# Substitutions in a minibinder against cyanophage Pam3 gp18

The target was the cyanophage baseplate Pam3 plug gp18 domain-containing protein.

Target sequence: MIMQQIPVTQSPHQEQTFEFNGTKIRLTLRFNSVGRFWAMDVFELVNQKQICTGQALACGVPLLVRSTQPYFFFLEDESGAELDPMEISDLGTRCFLYIGEKSS

Starting binder: GKIELTKAAREFRASLSEKEKKLFDKALSILEAQDPSKIKYIFFFAGSIDGEPIITASVFNKKGEPALLLTVSEDGFEAYSPNYSIKFRN

Computed backbone of the complex, before any changes:
Amino acid sequence: MIMQQIPVTQSPHQEQTFEFNGTKIRLTLRFNSVGRFWAMDVFELVNQKQICTGQALACGVPLLVRSTQPYFFFLEDESGAELDPMEISDLGTRCFLYIGEKSS
Amino acid sequence: GKIELTKAAREFRASLSEKEKKLFDKALSILEAQDPSKIKYIFFFAGSIDGEPIITASVFNKKGEPALLLTVSEDGFEAYSPNYSIKFRN
């Protein structure tokens, strides 16, 4: 299984482009201060296809498994408590984001 | 138990498409089945996967701590506990 860390920051609205297994991905992360959660939008640049919008980030579980794409996201809580990032400051400090290849 | 919606939650629901409203109501039904007496508040958020709508509920317990993330789609739902890795898909 291939896992690649996506460097993220504490900025409440951030966007980056990276490549995973030959797919160019634009990832947007937003913090919602009322709901106290981070959410992600995923867009594939070559296909010009929006894969998801508003996928909430949770620690310790594979994210976006319902998509048809061959990849998933995973958010690791470095403390080991699997506590979701409910503060702006949690992303990129305690919680680290990865992208990985789906099995089978 | 029945969950009483705040003004903000009612306005959010009113802004949704009919398909999104059905998912919102499905999320409420799931939460009402789970003992809502332990819920302080719920934040609802709209999104999509592969062009199909999803509705997410961020649920906070009486201590104001995140207790559950519930994402509902036409095909089912996924529920996560922030303190334990629990996967439910239906």

Every structure and outcome here reflects a computed prediction of the interface, and none was measured at the bench.

## Asp50 to Tyr and Phe60 to Asn

Changing the binder's Asp50 to Tyr and Phe60 to Asn was predicted to make binding far weaker. In the parent, here the starting design, the loop residue Asp50 paired its backbone with target Ile51, lay against Ser67 and hydrogen-bonded to Thr68. Phe60, on the binder's second strand, covered target Gly35 and Arg36. The mutant could not be placed reliably and was dropped; losing the carboxylate was one plausible cause.

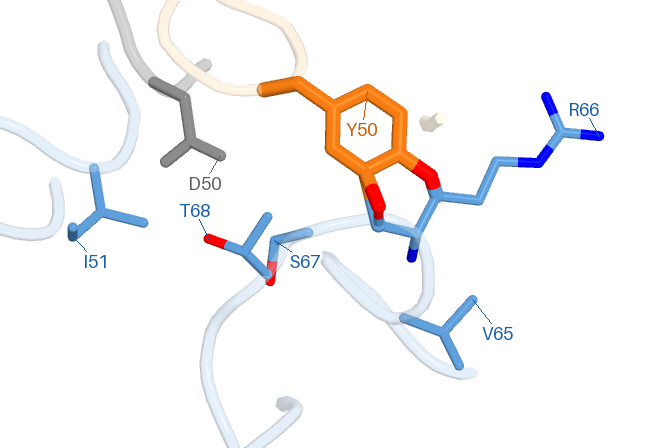
Asp50 to Tyr, with the old side chain gray, the new one orange, and target residues including Ile51, Ser67 and Thr68 blue. Each close-up shows one of several predicted models, with close polar atoms joined by dashes; the discussion ignores those that don't recur across predictions.

## Phe60 to Tyr and Leu69 to Lys

Phe60 to Tyr with Leu69 to Lys strongly disfavored the modelled complex. Leu69, on the binder's third strand, had rested on target Ala56 and Ala58. Lysine may have suited those small nonpolar residues poorly, but without a dependable arrangement of the chains, neither substitution could be singled out.

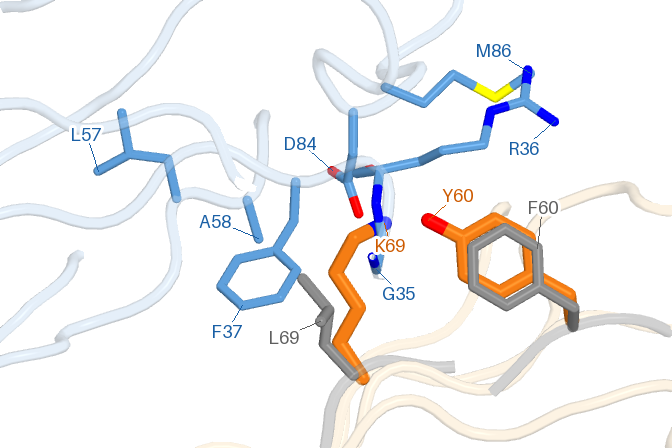
Leu69 to Lys and Phe60 to Tyr, overlaid on the parent's pose near target Gly35, Arg36 and Ala58.

## Phe43 to Tyr, Asp50 to Tyr and Pro82 to Asn

With Phe43 to Tyr, Asp50 to Tyr and Pro82 to Asn, predicted binding deteriorated sharply. The binder's first-strand Phe43 had nestled among target Asn32, Val34, Gly35 and Phe37, whereas its Pro82 only grazed target Ala81 to Leu83. The new geometry was uncertain, but removal of Asp50 again accompanied a large loss.

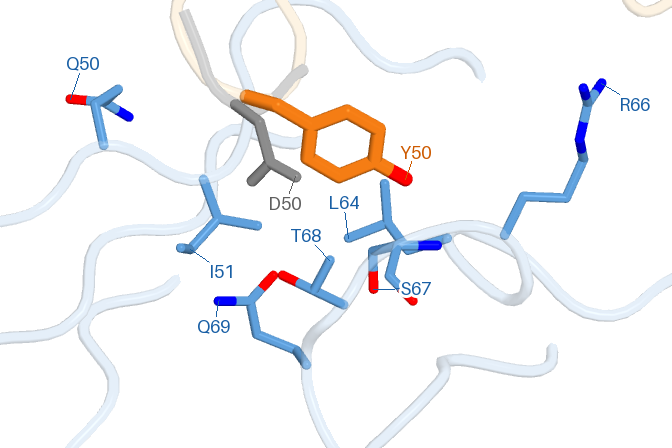
Asp50 to Tyr beside target Ile51, Ser67 and Thr68.

## Phe45 to Arg, Phe60 to Glu and Tyr84 to Lys

The mutant carrying Phe45 to Arg, Phe60 to Glu and Tyr84 to Lys was expected to show much weaker binding than the parent. Binder Phe45 had leaned on target Phe37 and Gly54, while Tyr84 scarcely reached target Glu82. Trading three aromatic rings for charges may have removed too much nonpolar surface, though no trustworthy complex emerged to confirm it.

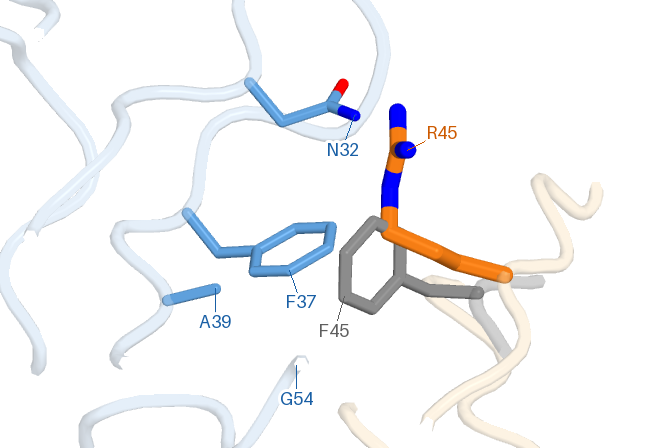
Phe45 to Arg near target Asn32, Phe37 and Gly54.

## Ser48 to Asn, Ile54 to Thr and Thr56 to Gln

With Ser48 to Asn, Ile54 to Thr and Thr56 to Gln, the computed interaction suffered. Binder Ser48 had joined the first strand to target Thr53 through backbone and side-chain hydrogen bonds; the other two sat loosely near target Gly54. The mutant's placement was unresolved, as was the cause.

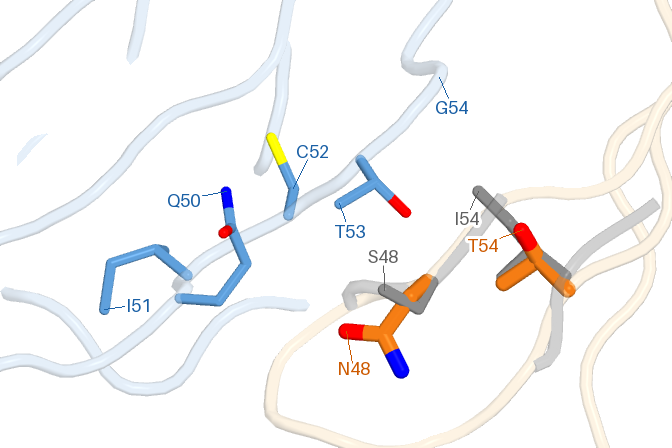
Ser48 to Asn and Ile54 to Thr alongside target Cys52, Thr53 and Gly54.

## Asp50 to Tyr, Pro66 to Val and Pro82 to Asn

Introducing Asp50 to Tyr, Pro66 to Val and Pro82 to Asn was predicted to weaken binding greatly. Pro66, in a binder loop, had touched target Met86. Like the earlier Tyr50 mutants, this one found no convincing fit, suggesting that a bulky ring could not replace aspartate's hydrogen bonds to target Thr68.

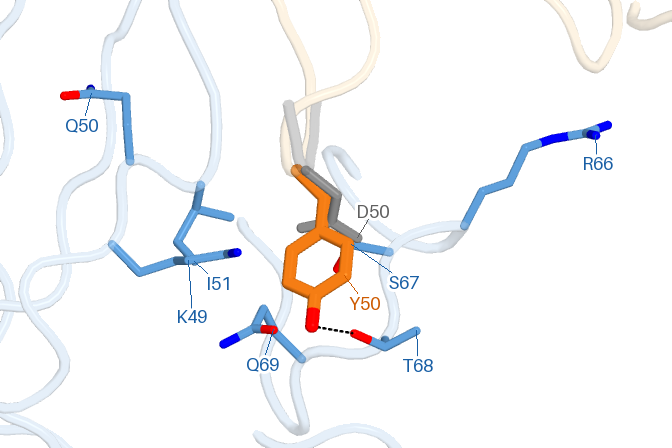
Asp50 to Tyr among target Lys49, Ile51, Ser67 and Thr68.

## Phe60 to Ile and Arg89 to Phe

Phe60 to Ile with Arg89 to Phe left predicted complex formation essentially unaffected, and the parent stayed. Neither new side chain held a lasting contact, and binder Phe45 took over target Asn32 and Gly35 from binder Phe43. The Phe60 ring thus seemed dispensable, unless removing the repulsion between binder Arg89 and target Arg66 offset its loss.

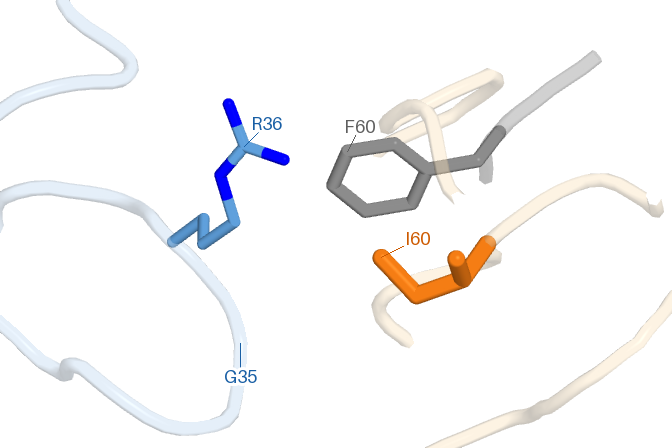
Phe60 to Ile opposite target Gly35 and Arg36.

## Leu69 to Arg and Asp75 to Gln

With Leu69 to Arg and Asp75 to Gln, modelled binding held steady, and neither was kept. Arg69 retained target Ala56, lost Ala58, and reached the target's Leu57 backbone and Asp84 carboxylate. That hydrogen bond and salt bridge perhaps repaid the lost packing, so positive charge could be tolerated here. Gln75 gave up only a marginal contact with target Arg66.

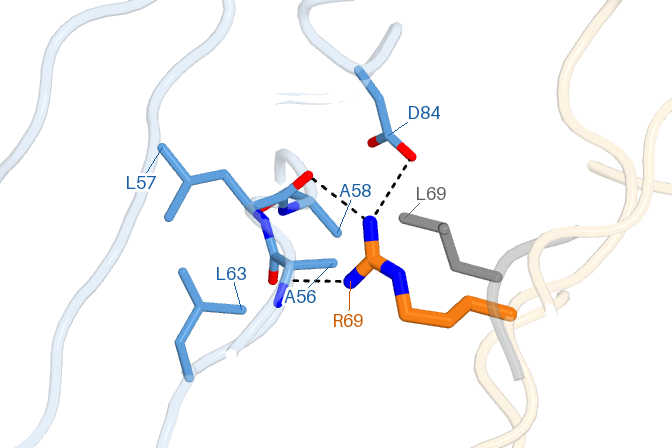
Leu69 to Arg with target Ala56, Leu57 and Asp84.

## Ser73 to Asn and Arg89 to Trp

The Ser73 to Asn, Arg89 to Trp mutant was expected to bind on par with the parent, which was retained. Asn73 stayed at the fringe of target Arg66, as serine had. Trp89 lay against that arginine in place of a like charge, and the contacts did not explain why this brought no gain.

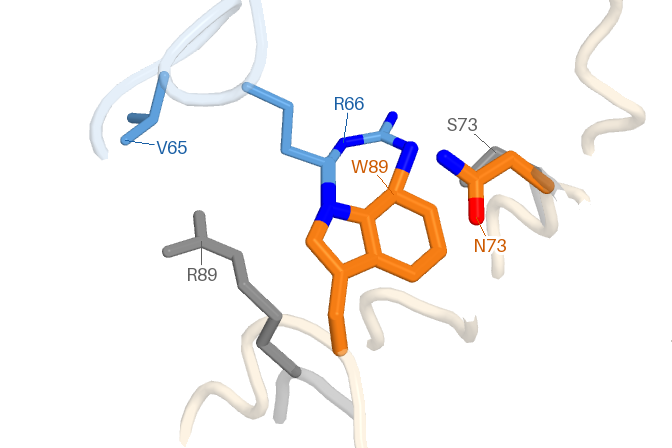
Arg89 to Trp and Ser73 to Asn near target Val65 and Arg66.

## Ser48 to Ile, Pro66 to Asp and Pro82 to Lys

The mutant with Ser48 to Ile, Pro66 to Asp and Pro82 to Lys was predicted to bind less tightly. Ile48 preserved the backbone bonds to target Thr53 but lacked serine's hydroxyl bond. Asp66 let go of target Met86, which binder Lys82 picked up, and binder Phe43 withdrew from target Asn32 and Phe37. Any of these losses could have contributed.

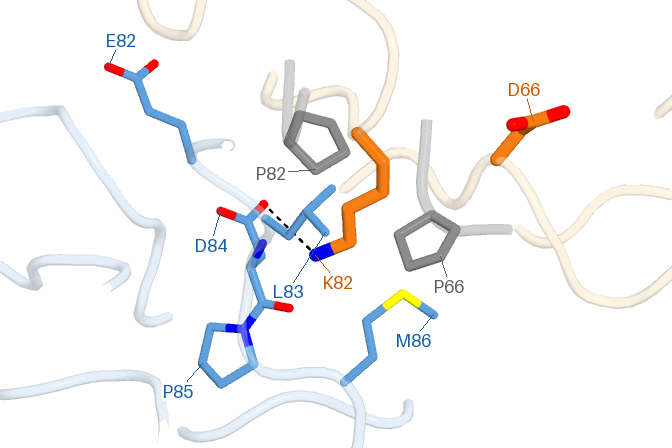
Pro82 to Lys and Pro66 to Asp around target Asp84 and Met86.

## Pro66 to Leu and Leu69 to Phe

With Pro66 to Leu and Leu69 to Phe, the modelled interaction suffered. Both added hydrophobic bulk, where the parent met target Met86 and the Ala56 and Ala58 pair, respectively. Crowding was possible, but the complex was too uncertain to show it.

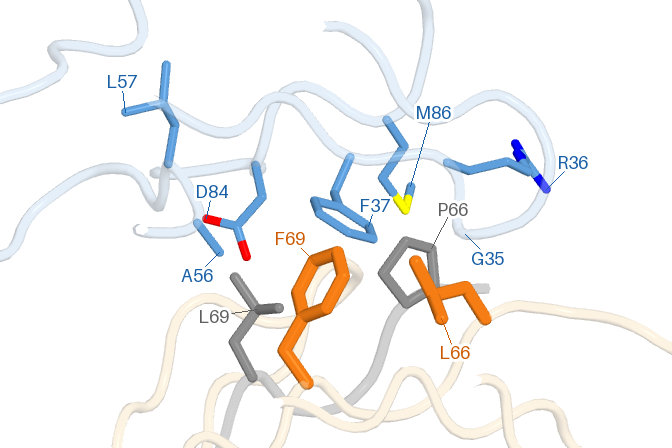
Leu69 to Phe and Pro66 to Leu near target Phe37, Ala56 and Met86.

## Phe43 to Tyr, Phe60 to Asp and Phe77 to Leu

Combining Phe43 to Tyr, Phe60 to Asp and Phe77 to Leu was predicted to make binding far tighter, and this mutant became the parent. Asp60 formed a salt bridge with target Arg36, answering a charge the ring had merely covered. The binder shifted: Tyr43 kept only target Val34, while binder Phe45 left target Gly54 for Asn32, Val34 and Gly35. Leu77 lost a backbone hydrogen bond to target Arg66.

The salt bridge was an attractive explanation, but no substitution was isolated, and both Tyr43 and an acid at position 60 had appeared in poor combinations earlier.

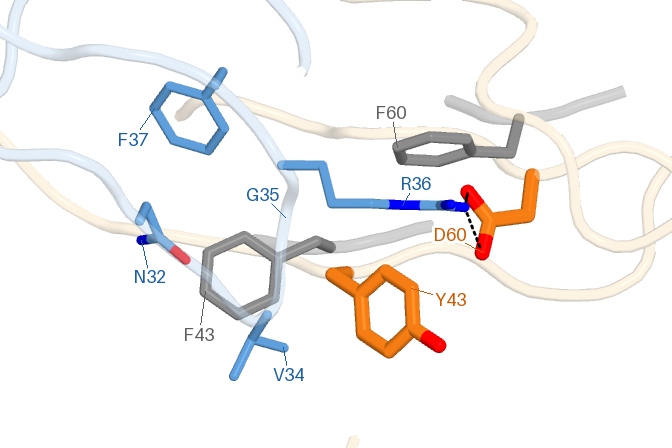
Phe43 to Tyr and Phe60 to Asp facing target Asn32, Val34 and Arg36.

## Asp50 to Glu, Ser58 to Leu and Thr71 to Tyr

Asp50 to Glu, Ser58 to Leu and Thr71 to Tyr strongly disfavored the predicted complex relative to the new parent. Glu50 added a salt bridge to target Lys49, and Tyr71 hydrogen-bonded to target Gln55 and Ala56. However, Leu58 lost serine's bond to the target's Gly35 backbone, and the binder moved, pulling its Phe45 off target Asn32, Val34 and Gly35. The added polar contacts apparently could not compensate.

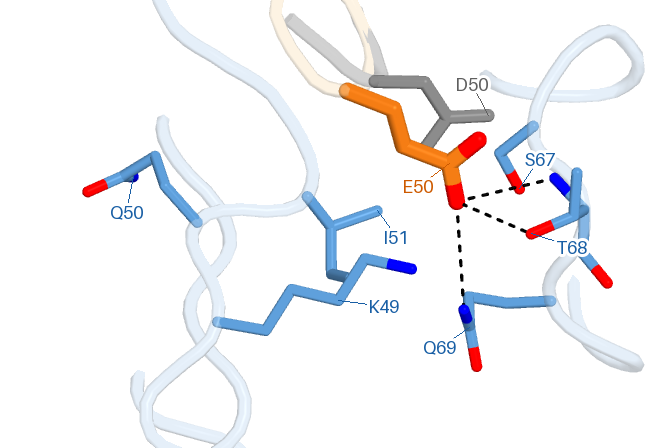
Asp50 to Glu with target Lys49, Thr68 and Gln69.

## Ile54 to Leu and Leu69 to Phe

With Ile54 to Leu and Leu69 to Phe, computed binding deteriorated severely. Binder Ile54 had been peripheral, but Leu69 sat against target Phe37 and Ala56 in this parent. Again a Phe69 mutant lacked a credible docking, hinting that the rigid ring fitted badly.

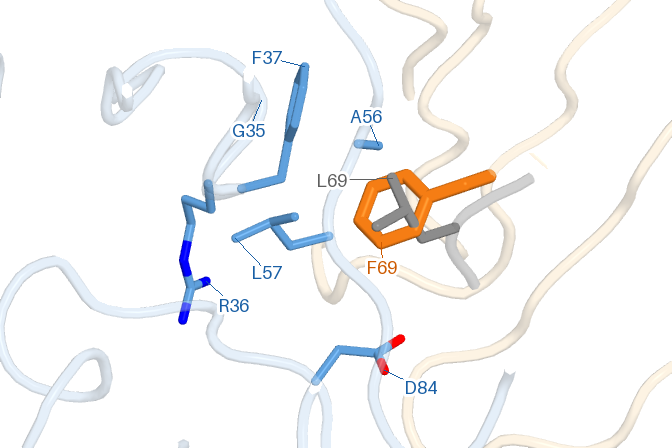
Leu69 to Phe beside target Phe37 and Ala56.

## Ser48 to Ala and Glu78 to Arg

The Ser48 to Ala, Glu78 to Arg mutant was expected to show far weaker binding. Ala48 held target Thr53 through backbone bonds alone. On the binder's fourth strand, Glu78 had lain against target Arg66, and its replacement disengaged, plausibly through charge repulsion.

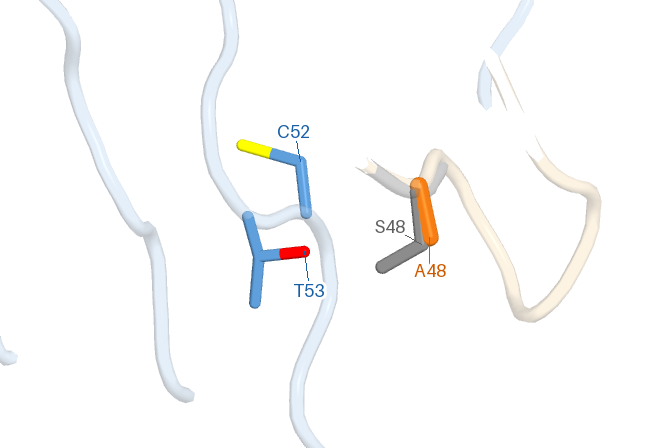
Ser48 to Ala next to target Cys52 and Thr53.

## Ser48 to Gln, Leu69 to His and Glu78 to Asp

The mutant with Ser48 to Gln, Leu69 to His and Glu78 to Asp was predicted to bind much less tightly. Gln48 touched target Cys52 but lost the side-chain bond to Thr53, and binder His69 lost target Ala56. Asp78 formed a salt bridge with target Arg66, so suspicion fell more on the other two substitutions.

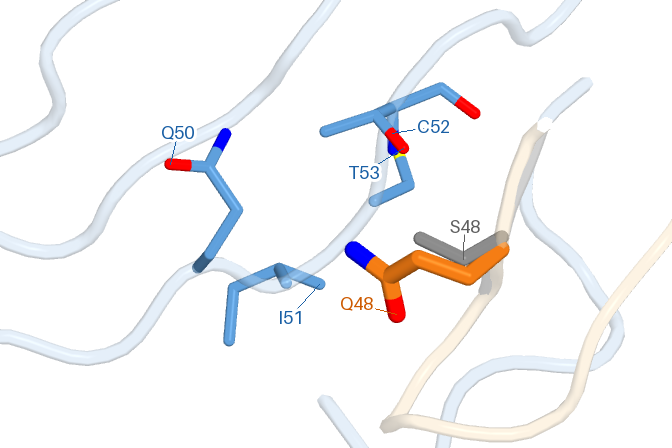
Ser48 to Gln along target Ile51, Cys52 and Thr53.

## Phe45 to Thr and Gly76 to Trp

With Phe45 to Thr and Gly76 to Trp, the predicted interaction benefited, and both were carried forward. Thr45 only brushed target Asn32 and Phe37, but Trp76 laid its indole against target Arg66, which glycine had hardly reached. The binder resettled, bringing Tyr43 onto target Gly35 and its Tyr80 onto target Ala58. Aromatic rings pair well with arginine, though the smaller threonine may also have helped by permitting the shift.

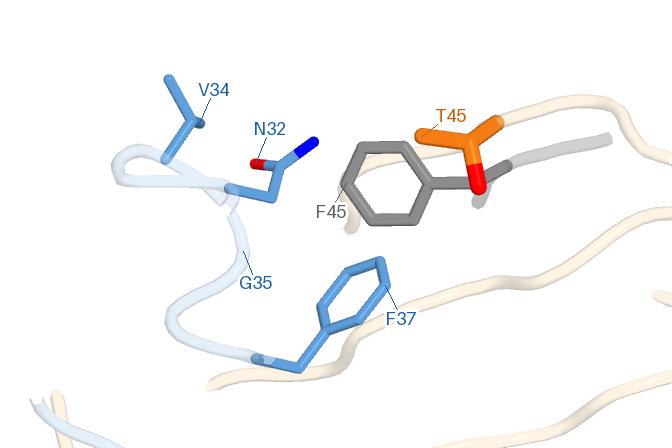
Phe45 to Thr near target Asn32, Val34, Gly35 and Phe37.

## Tyr43 to Trp and Ser85 to Phe

Adding Tyr43 to Trp and Ser85 to Phe was predicted to make binding far weaker. Trp43 still covered target Val34 and Gly35 but lost tyrosine's hydrogen bond to Asn32. On the binder's fifth strand, Phe85 touched target Ala81 but forfeited serine's bonds to the Ala81 and Glu82 backbone. Larger rings seemed a poor exchange for hydroxyls.

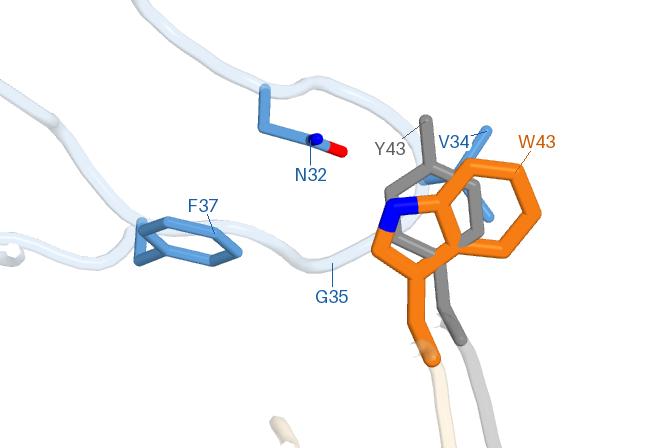
Tyr43 to Trp against target Asn32, Val34 and Gly35.

## The resulting binder and the target's preferences

The best design carried Phe43 to Tyr, Phe45 to Thr, Phe60 to Asp, Gly76 to Trp and Phe77 to Leu, and was predicted to bind far better than the start.

Final binder: GKIELTKAAREFRASLSEKEKKLFDKALSILEAQDPSKIKYIYFTAGSIDGEPIITASVDNKKGEPALLLTVSEDWLEAYSPNYSIKFRN

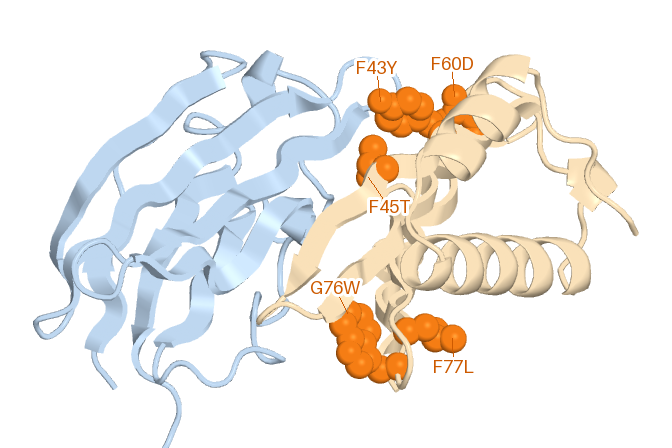
The final complex, with the target pale blue, the binder pale orange and the substituted side chains as orange spheres.

Substitutions always came in groups, so individual preferences remained inferences. The predictions favored small polar binder residues at the hydrogen-bonding sites: Ser48 against target Thr53, Asp50 against target Ile51 and Thr68, Ser58 against target Gly35, and Ser85 against target Ala81 and Glu82.

Around these, they favored binder Tyr43 over target Asn32 to Gly35, an aliphatic Leu69 on target Phe37, and an aromatic Trp76 with an acidic Glu78 at target Arg66. Binder position 45 did not need a ring. Asp60 arrived with the largest gain, although its salt bridge was not among the final contacts.

The predictions disfavored combinations that replaced those serines or Asp50, put phenylalanine at binder position 69, or reversed the charge at 78, even where new contacts appeared.